A nanobody against the Clp protease ClpB

The starting design is a 113-residue nanobody, modelled against a mostly helical patch on the Clp protease ClpB from Gammaproteobacteria, of which the sequence here may be just one domain.

Target: MAGPVVDLDVSDLEPPEPLLRTLAALKQLPEGHYLRMIHRMKPHLLYEHLPDLGFLADTREGRDGRCEVYLWREGDAAAAQAASQASAGLPPWRE

Starting nanobody: EVQLVESGGGVVQPGGSLRLSCVASRILDKLNIMAWYRQTPGNQRDWLATILGKGAADYADSVKGRFTVSRDNAKNTVYLQMNSLRPEDTALYYCRDVPKNYWGQGTLVTVSS

Predicted structure:
């Protein structure tokens, strides 16, 4: 039923709502799960904030050209592995 | 509950500068997120800038390069430095505690020759 992914699409939201929604989702992110966040661009402020929150991220170009940000708790090996598997076919975000 | 008080608004000629302040009634910490907005009559508030507790900031395209947000957490204060002001910058300027969704009362900036 439920997989290890939590999906969040913020691509239609204006600042600072993408940041707020993502932070809220990370706070509730279960152990063993990763967040897949769809955005219009690489979220620079989020990346600056992640170390203080204990999260890691990997940003990929989705098949539709949108930004896919994969996020998981630092030290959560199961989540990291699941995120890596889910993103394996996608190229790194171009900028 | 947080109270936010903006100040520093006034009348300035095009090309001029102003510095706005926003003083918070409670301690701002490294996880606090503050933002500046402005509003003209009959319109929604427009987002201008966001600043993280440690100082990283982002800006709307309309003000990037002209406006700089900064903060002094020891003084519970966030600033908006506005340079190269234009008549279209005339507005009521608000600060916001973003996660808590608290707003100040606004400070008026008028840019006219």
């Amino acid at each position: 039923m439920a997989g290890p992914v939590v999906d969040l699409d913020v691509s239609d939201l204006e600042p600072p709502e993408p940041l707020l929604r993502t932070l809220a989702a990370l706070k509730q992110l279960p152990e063993g799960h990763y967040l897949r966040m769809i955005h219009r661009m690489k979220p620079h402020l989020l990346y600056e904030h992640l170390p203080d929150l204990g999260f890691l991220a990997d940003t990929r170009e989705g098949r539709d050209g949108r930004c896919e940000v994969y996020l998981w708790r630092e030290g959560d090996a199961a989540a990291a592995q699941a995120a890596s598997q889910a993103s394996a076919g996608l190229p790194p975000w171009r900028e | 509950e947080v109270q936010l008080v903006e100040s520093g608004g006034g009348v300035v000629q095009p090309g001029g500068s102003l510095r706005l302040s926003c003083v918070a009634s409670r301690i701002l910490d490294k996880l606090n997120i503050m933002a500046w907005y402005r509003q003209t009559p009959g319109n929604q508030r427009d987002w201008l800038a966001t600043i993280l507790g440690k100082g990283a900031a982002d800006y709307a395209d309309s003000v990037k390069g002209r406006f700089t947000v900064s903060r002094d957490n020891a003084k519970n204060t966030v600033y908006l430095q506005m340079n190269s002001l234009r008549p279209e910058d005339t507005a009521l300027y608000y600060c916001r505690d973003v996660p808590k969704n608290y707003w100040g009362q606004g400070t008026l900036v008028t840019v006219s020759s």

Numbering is sequential along each chain and follows no antibody scheme. All the structures are computed, as is every verdict on whether a change helps or hurts binding; nothing is measured.

In CDR1, the binder's L31 rests on target H49, and I33 on target L19. CDR2 covers target L45 and E48 with T50, L52, A56 and D58, while its K54 forms a salt bridge to target D52. Framework W47 lies against target P15 and P16. In CDR3, V98 meets target P16 and L20, and R96 pairs with target E17. Each candidate makes a few swaps in the binder and is compared with the parent sequence, the best design up to that point.

The binder carrying A56S+A57T+P99L is predicted to bind far less well than the parent sequence. The two alanines lie by target E48 and L45 respectively, and P99 in CDR3 grazes target L20. The candidate finds no reliable placement, so there are no new contacts to explain the loss.

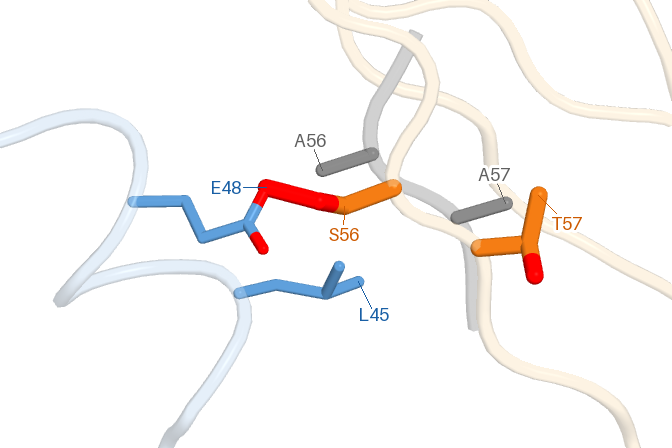
A56S and A57T near target L45 and E48, with old side chains gray, new ones orange and target residues blue. Dashes in these pictures mark polar contacts in a single prediction; the description keeps to bonds found in a majority of the models.

For K30R+I33L, the computed result is a large step back. The longer R30 brushes target D52 as well as the H49 that lysine reached, and L33 sits on target L19 just as isoleucine did. These small differences do not account for the drop.

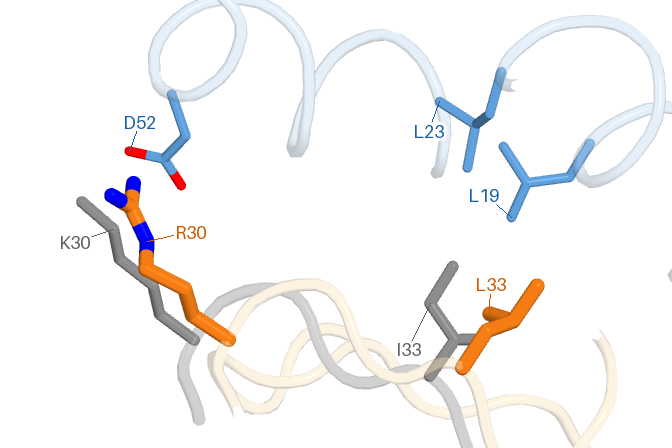
I33L and K30R with target L19, L23 and D52.

If we introduce L31R+D58N, we expect much looser binding. A charge replaces the leucine on target H49, and the binder loses its acidic group beside target L45. No trustworthy pose emerges, and the blame cannot be divided.

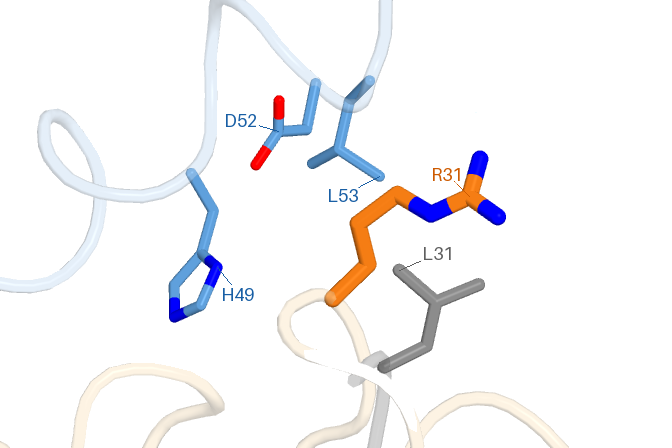
L31R beside target H49, D52 and L53.

With I33R+T50L+L52Q, the binder is predicted to underperform the parent sequence. It also docks differently. These positions covered target L19, L45 and E48; now R33 hydrogen-bonds to the backbone of target R94, Q52 leans on that same residue, and L50 meets target P91 and P92. Polar side chains at 33 and 52 plausibly suit the original leucine-rich site poorly.

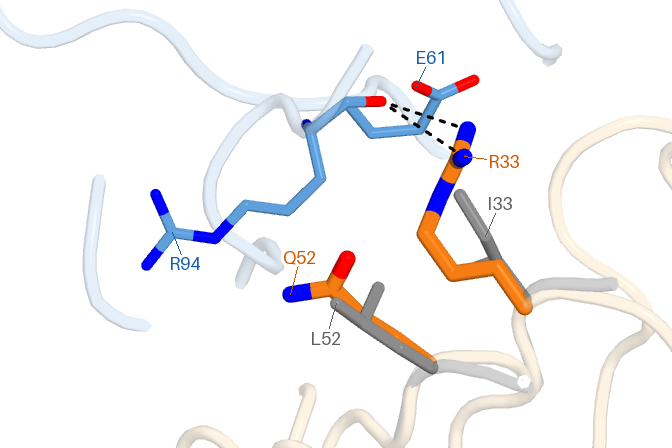
I33R and L52Q with target E61 and R94, the old binder overlaid on the new pose.

K30R+L31W+G53A comes out as a predicted improvement. Where leucine rested on target H49, the broad ring of W31 spreads over target L23, L26, K27, L53 and F55, a largely hydrophobic surface well suited to it. R30 now lies on target L53, hydrogen-bonds to the backbone of target D52, and uses its own backbone to bond to target H49. The binder's A53 adds only a light touch on that histidine. Nearby, I33 gains target L23, while CDR2 trades some contacts for others. Tryptophan is the likeliest contributor, though it is not tested alone, and all three swaps enter the parent sequence.

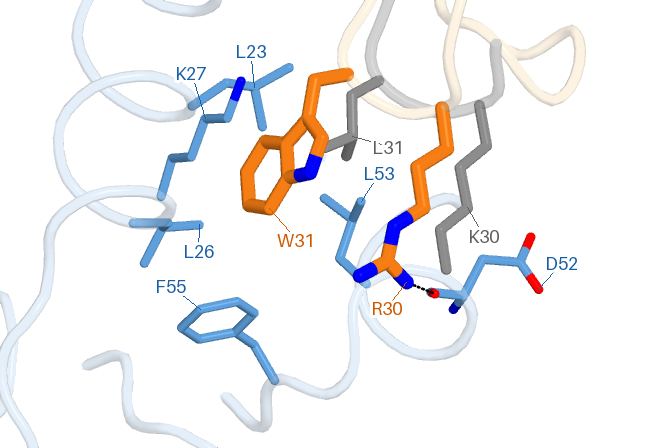
L31W and K30R with target L23, L26, K27, D52, L53 and F55, the old binder overlaid on the new pose.

The candidate with K54R+V98K falls far short of this new parent sequence in predicted binding. K54 lay against target H49 and D52, and V98 against target P16 and L20. The model cannot place the candidate with confidence; a charge on that nonpolar proline and leucine is one possible cause.

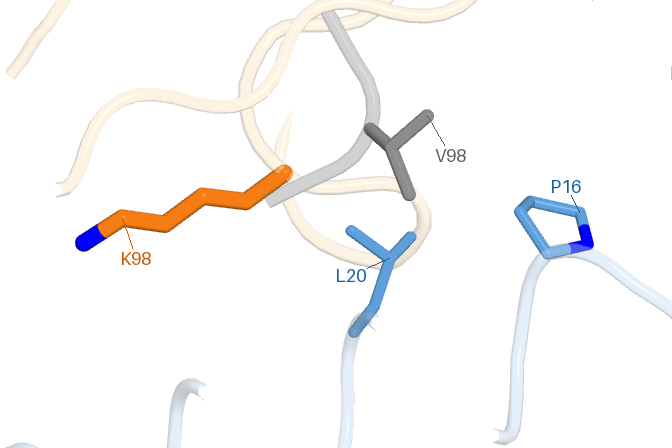
V98K near target P16 and L20.

For W31L+K54N, the prediction is a regression. Leucine only skims target H49 and L53, leaving the surface that tryptophan covered, and N54 gives up target H49 and D52 for a faint contact with E48. The binder's R30 loses its hold on target H49 and L53, and I33 leaves target L23, suggesting that the large ring helps seat the whole loop.

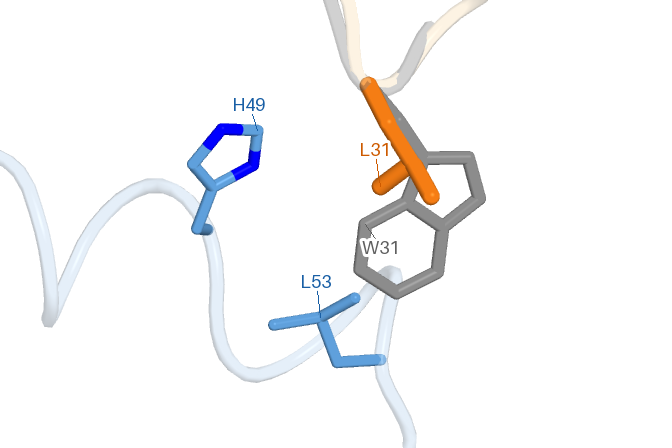
W31L with target H49 and L53, the old binder overlaid on the new pose.

Introducing R30K+W31L+P99L should loosen binding greatly, according to the model. Neither K30 nor L31 keeps a stable contact, so CDR1 lets go of the area around target L53 and F55. L99 merely brushes target L20 and L23, where proline sat firmly on L20. Again, removing tryptophan coincides with losses among its neighbours.

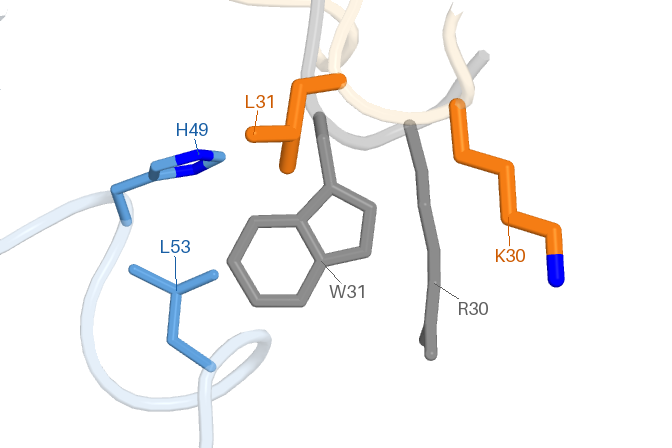
W31L and R30K near target H49 and L53, the old binder overlaid on the new pose.

A binder bearing R30S+T50N+V98A is expected to trail the parent sequence. S30 preserves the backbone hydrogen bond to target H49, which needs no particular side chain, but loses target D52 and L53. A98 keeps target L20 and drops P16, and N50 is as marginal as threonine was. The two shortened side chains probably just cover too little.

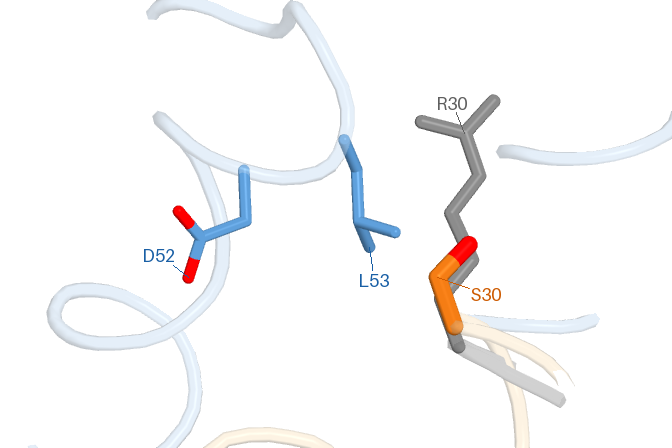
R30S with target D52 and L53.

K54A+D58L registers as a large computed setback. L58 gains target P16, where aspartate only grazed target L45, but A54 hardly reaches the target H49 and D52 that lysine covered. Farther off, R30 loses target H49 and L53, and W31 loses target L23. The new contacts may come at the price of a poorly seated CDR1.

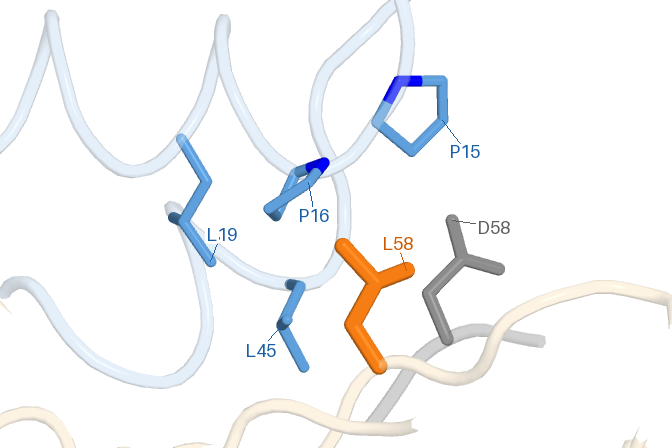
D58L among target P15, P16, L19 and L45.

If we make I33L+A56R, the model gives looser binding. Yet L33 adds target L20 to the L19 and L23 that isoleucine covered, and R56 stays on target L45 while turning alanine's simple contact with E48 into a salt bridge. The contacts look favorable and leave the result unexplained.

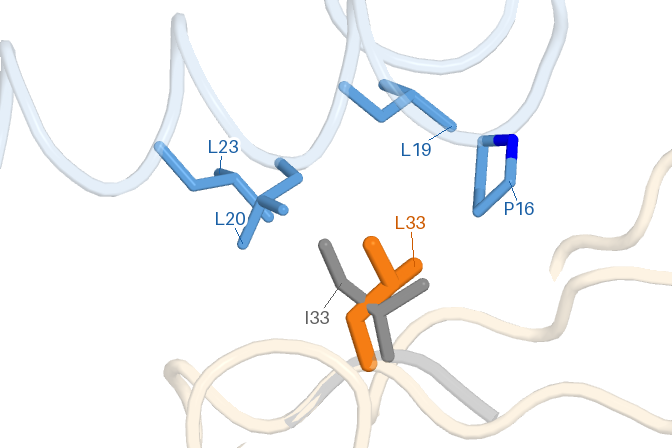
I33L with target P16, L19, L20 and L23.

Carrying K54N alone, the binder is predicted to outperform the parent sequence. Lysine lay on target H49 and D52; asparagine stays on H49 and hydrogen-bonds to the backbone of target E48. A short, neutral amide appears to fit this part of the helix better, despite the acidic residues nearby. The swap is carried forward, and it points to W31L as the likely liability when the two were combined.

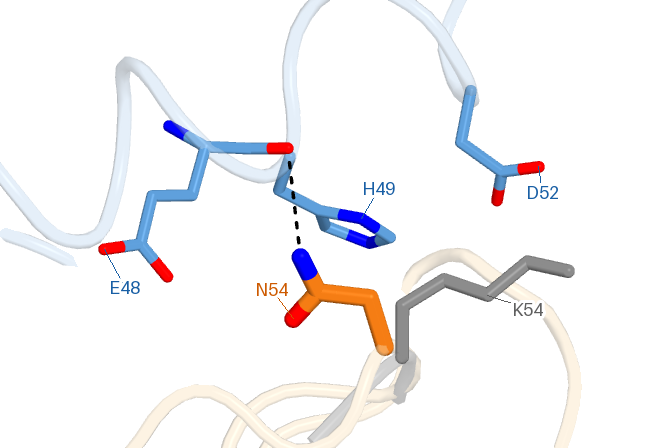
K54N beside target E48, H49 and D52.

With L52F+N54F, the prediction is a steep decline. F52 adds target L23 to leucine's L19, L45 and H49, while F54 lies on target H49 and D52 without the hydrogen bond to E48. Meanwhile, R30 loses target H49 and L53, and I33 loses target L19. Two added rings may crowd CDR1 out of position.

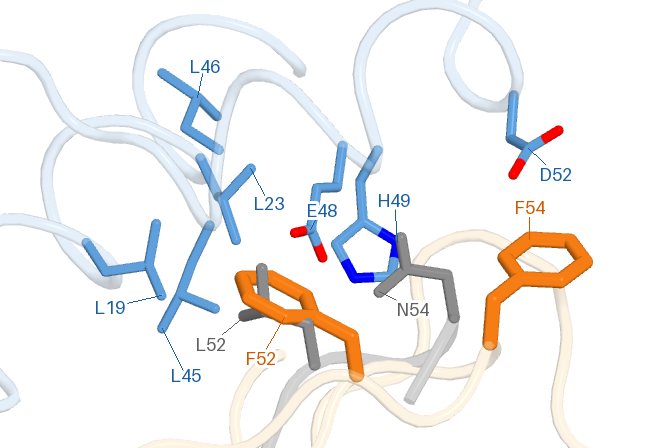
L52F and N54F with target L19, L23, L45, L46, E48, H49 and D52.

Put in N54H+A56F and we expect weaker binding. H54 stays on target H49 but exchanges the hydrogen bond to the E48 backbone for one to target D52. F56 sits on target E48, whereas alanine sat on L45. An aromatic ring against glutamate may be a poor trade, though neither swap is isolated.

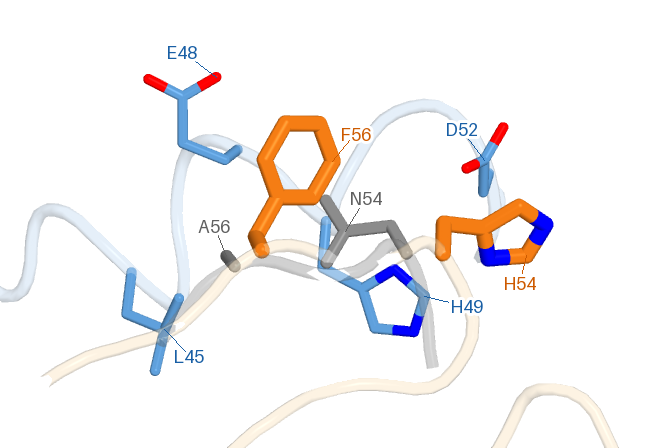
N54H and A56F with target L45, E48, H49 and D52.

The binder with W31D+T50E+R96I ranks far below the parent sequence in modelled binding, and it has no dependable pose. Acidic groups replace the tryptophan on the hydrophobic surface and the threonine on target P16, while R96 had only slight contact with target P16 and E17. Burying carboxylates against such nonpolar partners would probably be costly.

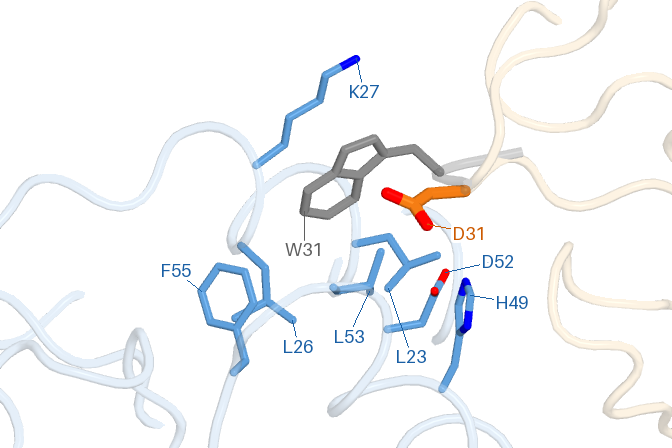
W31D near target L23, L26, K27, H49, D52, L53 and F55, the variant overlaid on the earlier design's pose.

For I33L+A56G, the computed result is a step forward, and both swaps join the parent sequence. L33 covers target L19, L20 and L23, as isoleucine does by this stage. G56 has only a glancing contact with target L45, where alanine sat closely, and N54 loses its hydrogen bond to target E48. The contacts do not explain the gain. Since I33L also appears in two poorer candidates, its value may depend on context, or glycine's flexibility may be what helps.

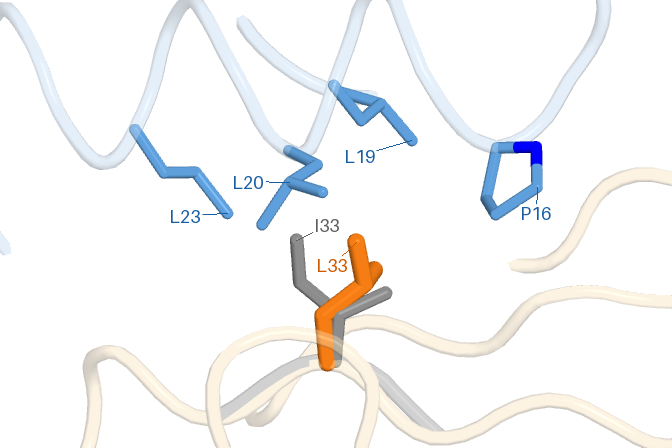
I33L against target P16, L19, L20 and L23.

If we introduce R30Y+W31P+L33I, predicted binding is much looser. Y30 keeps target L53 but loses the backbone bond to H49. Of all the surface tryptophan covered, P31 only skims target L23, and I33 retains target L19 while losing L20 and L23. Proline probably both leaves that surface bare and constrains the loop. The binder's R96 regains its salt bridge to target E17, without rescuing the candidate.

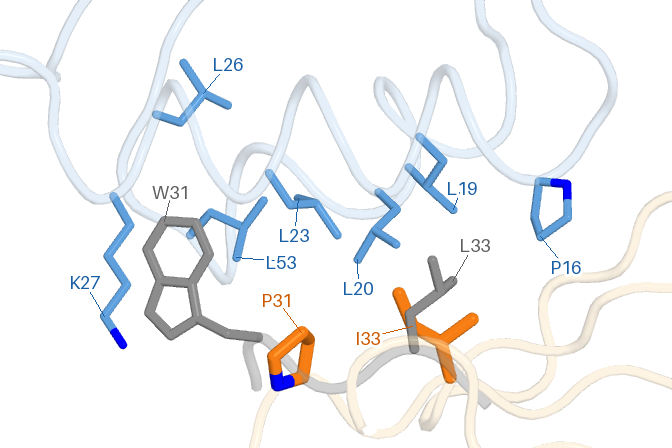
W31P and L33I with target P16, L19, L20, L23, L26, K27 and L53.

Bearing L52M+N54S, the binder is expected to do less well than the parent sequence. Flexible M52 reaches target L23 and L46 in addition to leucine's L19, L45 and H49, and S54 stays on target H49 like asparagine. Wider contact brings no net benefit, and the cause of the loss is not evident.

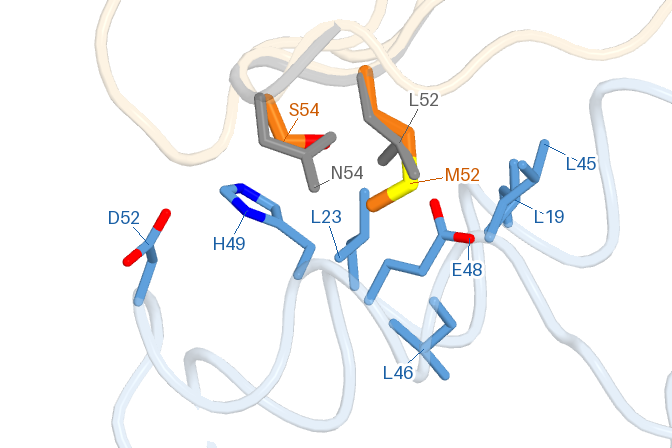
L52M and N54S with target L19, L23, L45, L46, E48, H49 and D52.

L33Y+N54S+G56A gives a large predicted regression. Y33 covers the same target leucines as L33 and adds a hydrogen bond to the backbone of target L20. But S54 loses target H49, and A56 shifts from glycine's spot near target L45 onto E48. The binder's T50, L52 and P99 come away from target P16, L19 and L20 respectively, perhaps because tyrosine props the interface open.

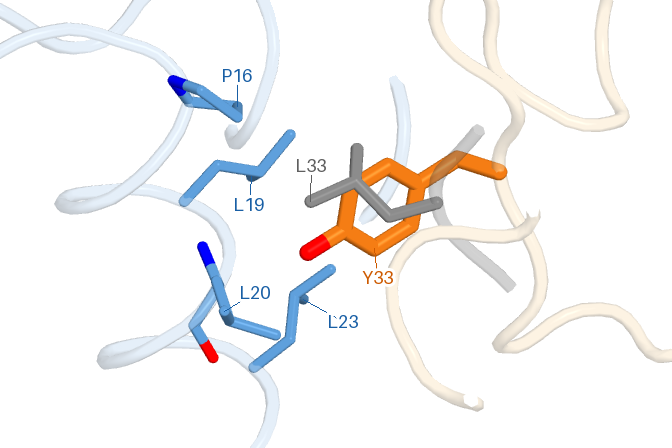
L33Y among target P16, L19, L20 and L23.

The best design overall therefore carries K30R+L31W+I33L+G53A+K54N+A56G. It is predicted to bind far better than the starting nanobody, and its interface is modelled with confidence.

Final nanobody: EVQLVESGGGVVQPGGSLRLSCVASRILDRWNLMAWYRQTPGNQRDWLATILANGGADYADSVKGRFTVSRDNAKNTVYLQMNSLRPEDTALYYCRDVPKNYWGQGTLVTVSS

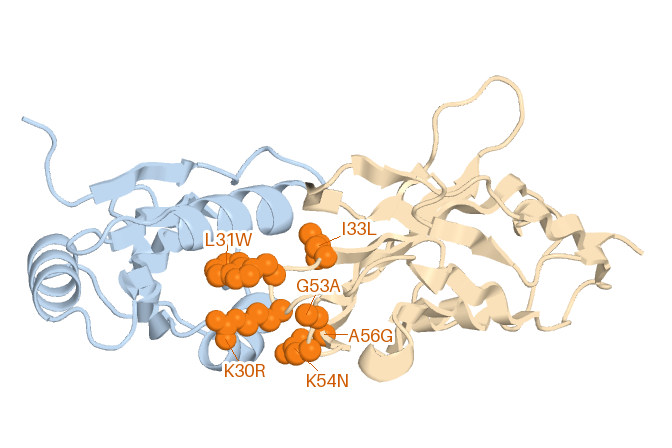
The whole final complex, with the target pale blue, the binder pale orange and side chains that differ from the start as orange spheres.

For this target, the predictions favor well-fitted hydrophobic coverage led by CDR1. Binder position 31 wants tryptophan across target L23, L26, K27, L53 and F55; every candidate that removes it fares worse. Arginine at 30 accompanies it, lying on target L53 with its backbone bonded to H49. Positions 33 and 52 suit medium aliphatic side chains, leucines in the best design, which together cover target L19, L20, L23, L45 and H49. Position 54 does best with asparagine against target H49, and 56 with little or no side chain. The binder's W47, T50, V98 and P99 complete the interface over target P15, P16 and L20.

The predictions disfavor charges at 31, 33, 50 and 98, aromatic rings at 33, 52 and 54, and bulk at 56, although these all come from combined swaps. Nor do they reliably reward an extra salt bridge or hydrogen bond, and new contacts that come with a loosened CDR1 are a poor bargain in the models.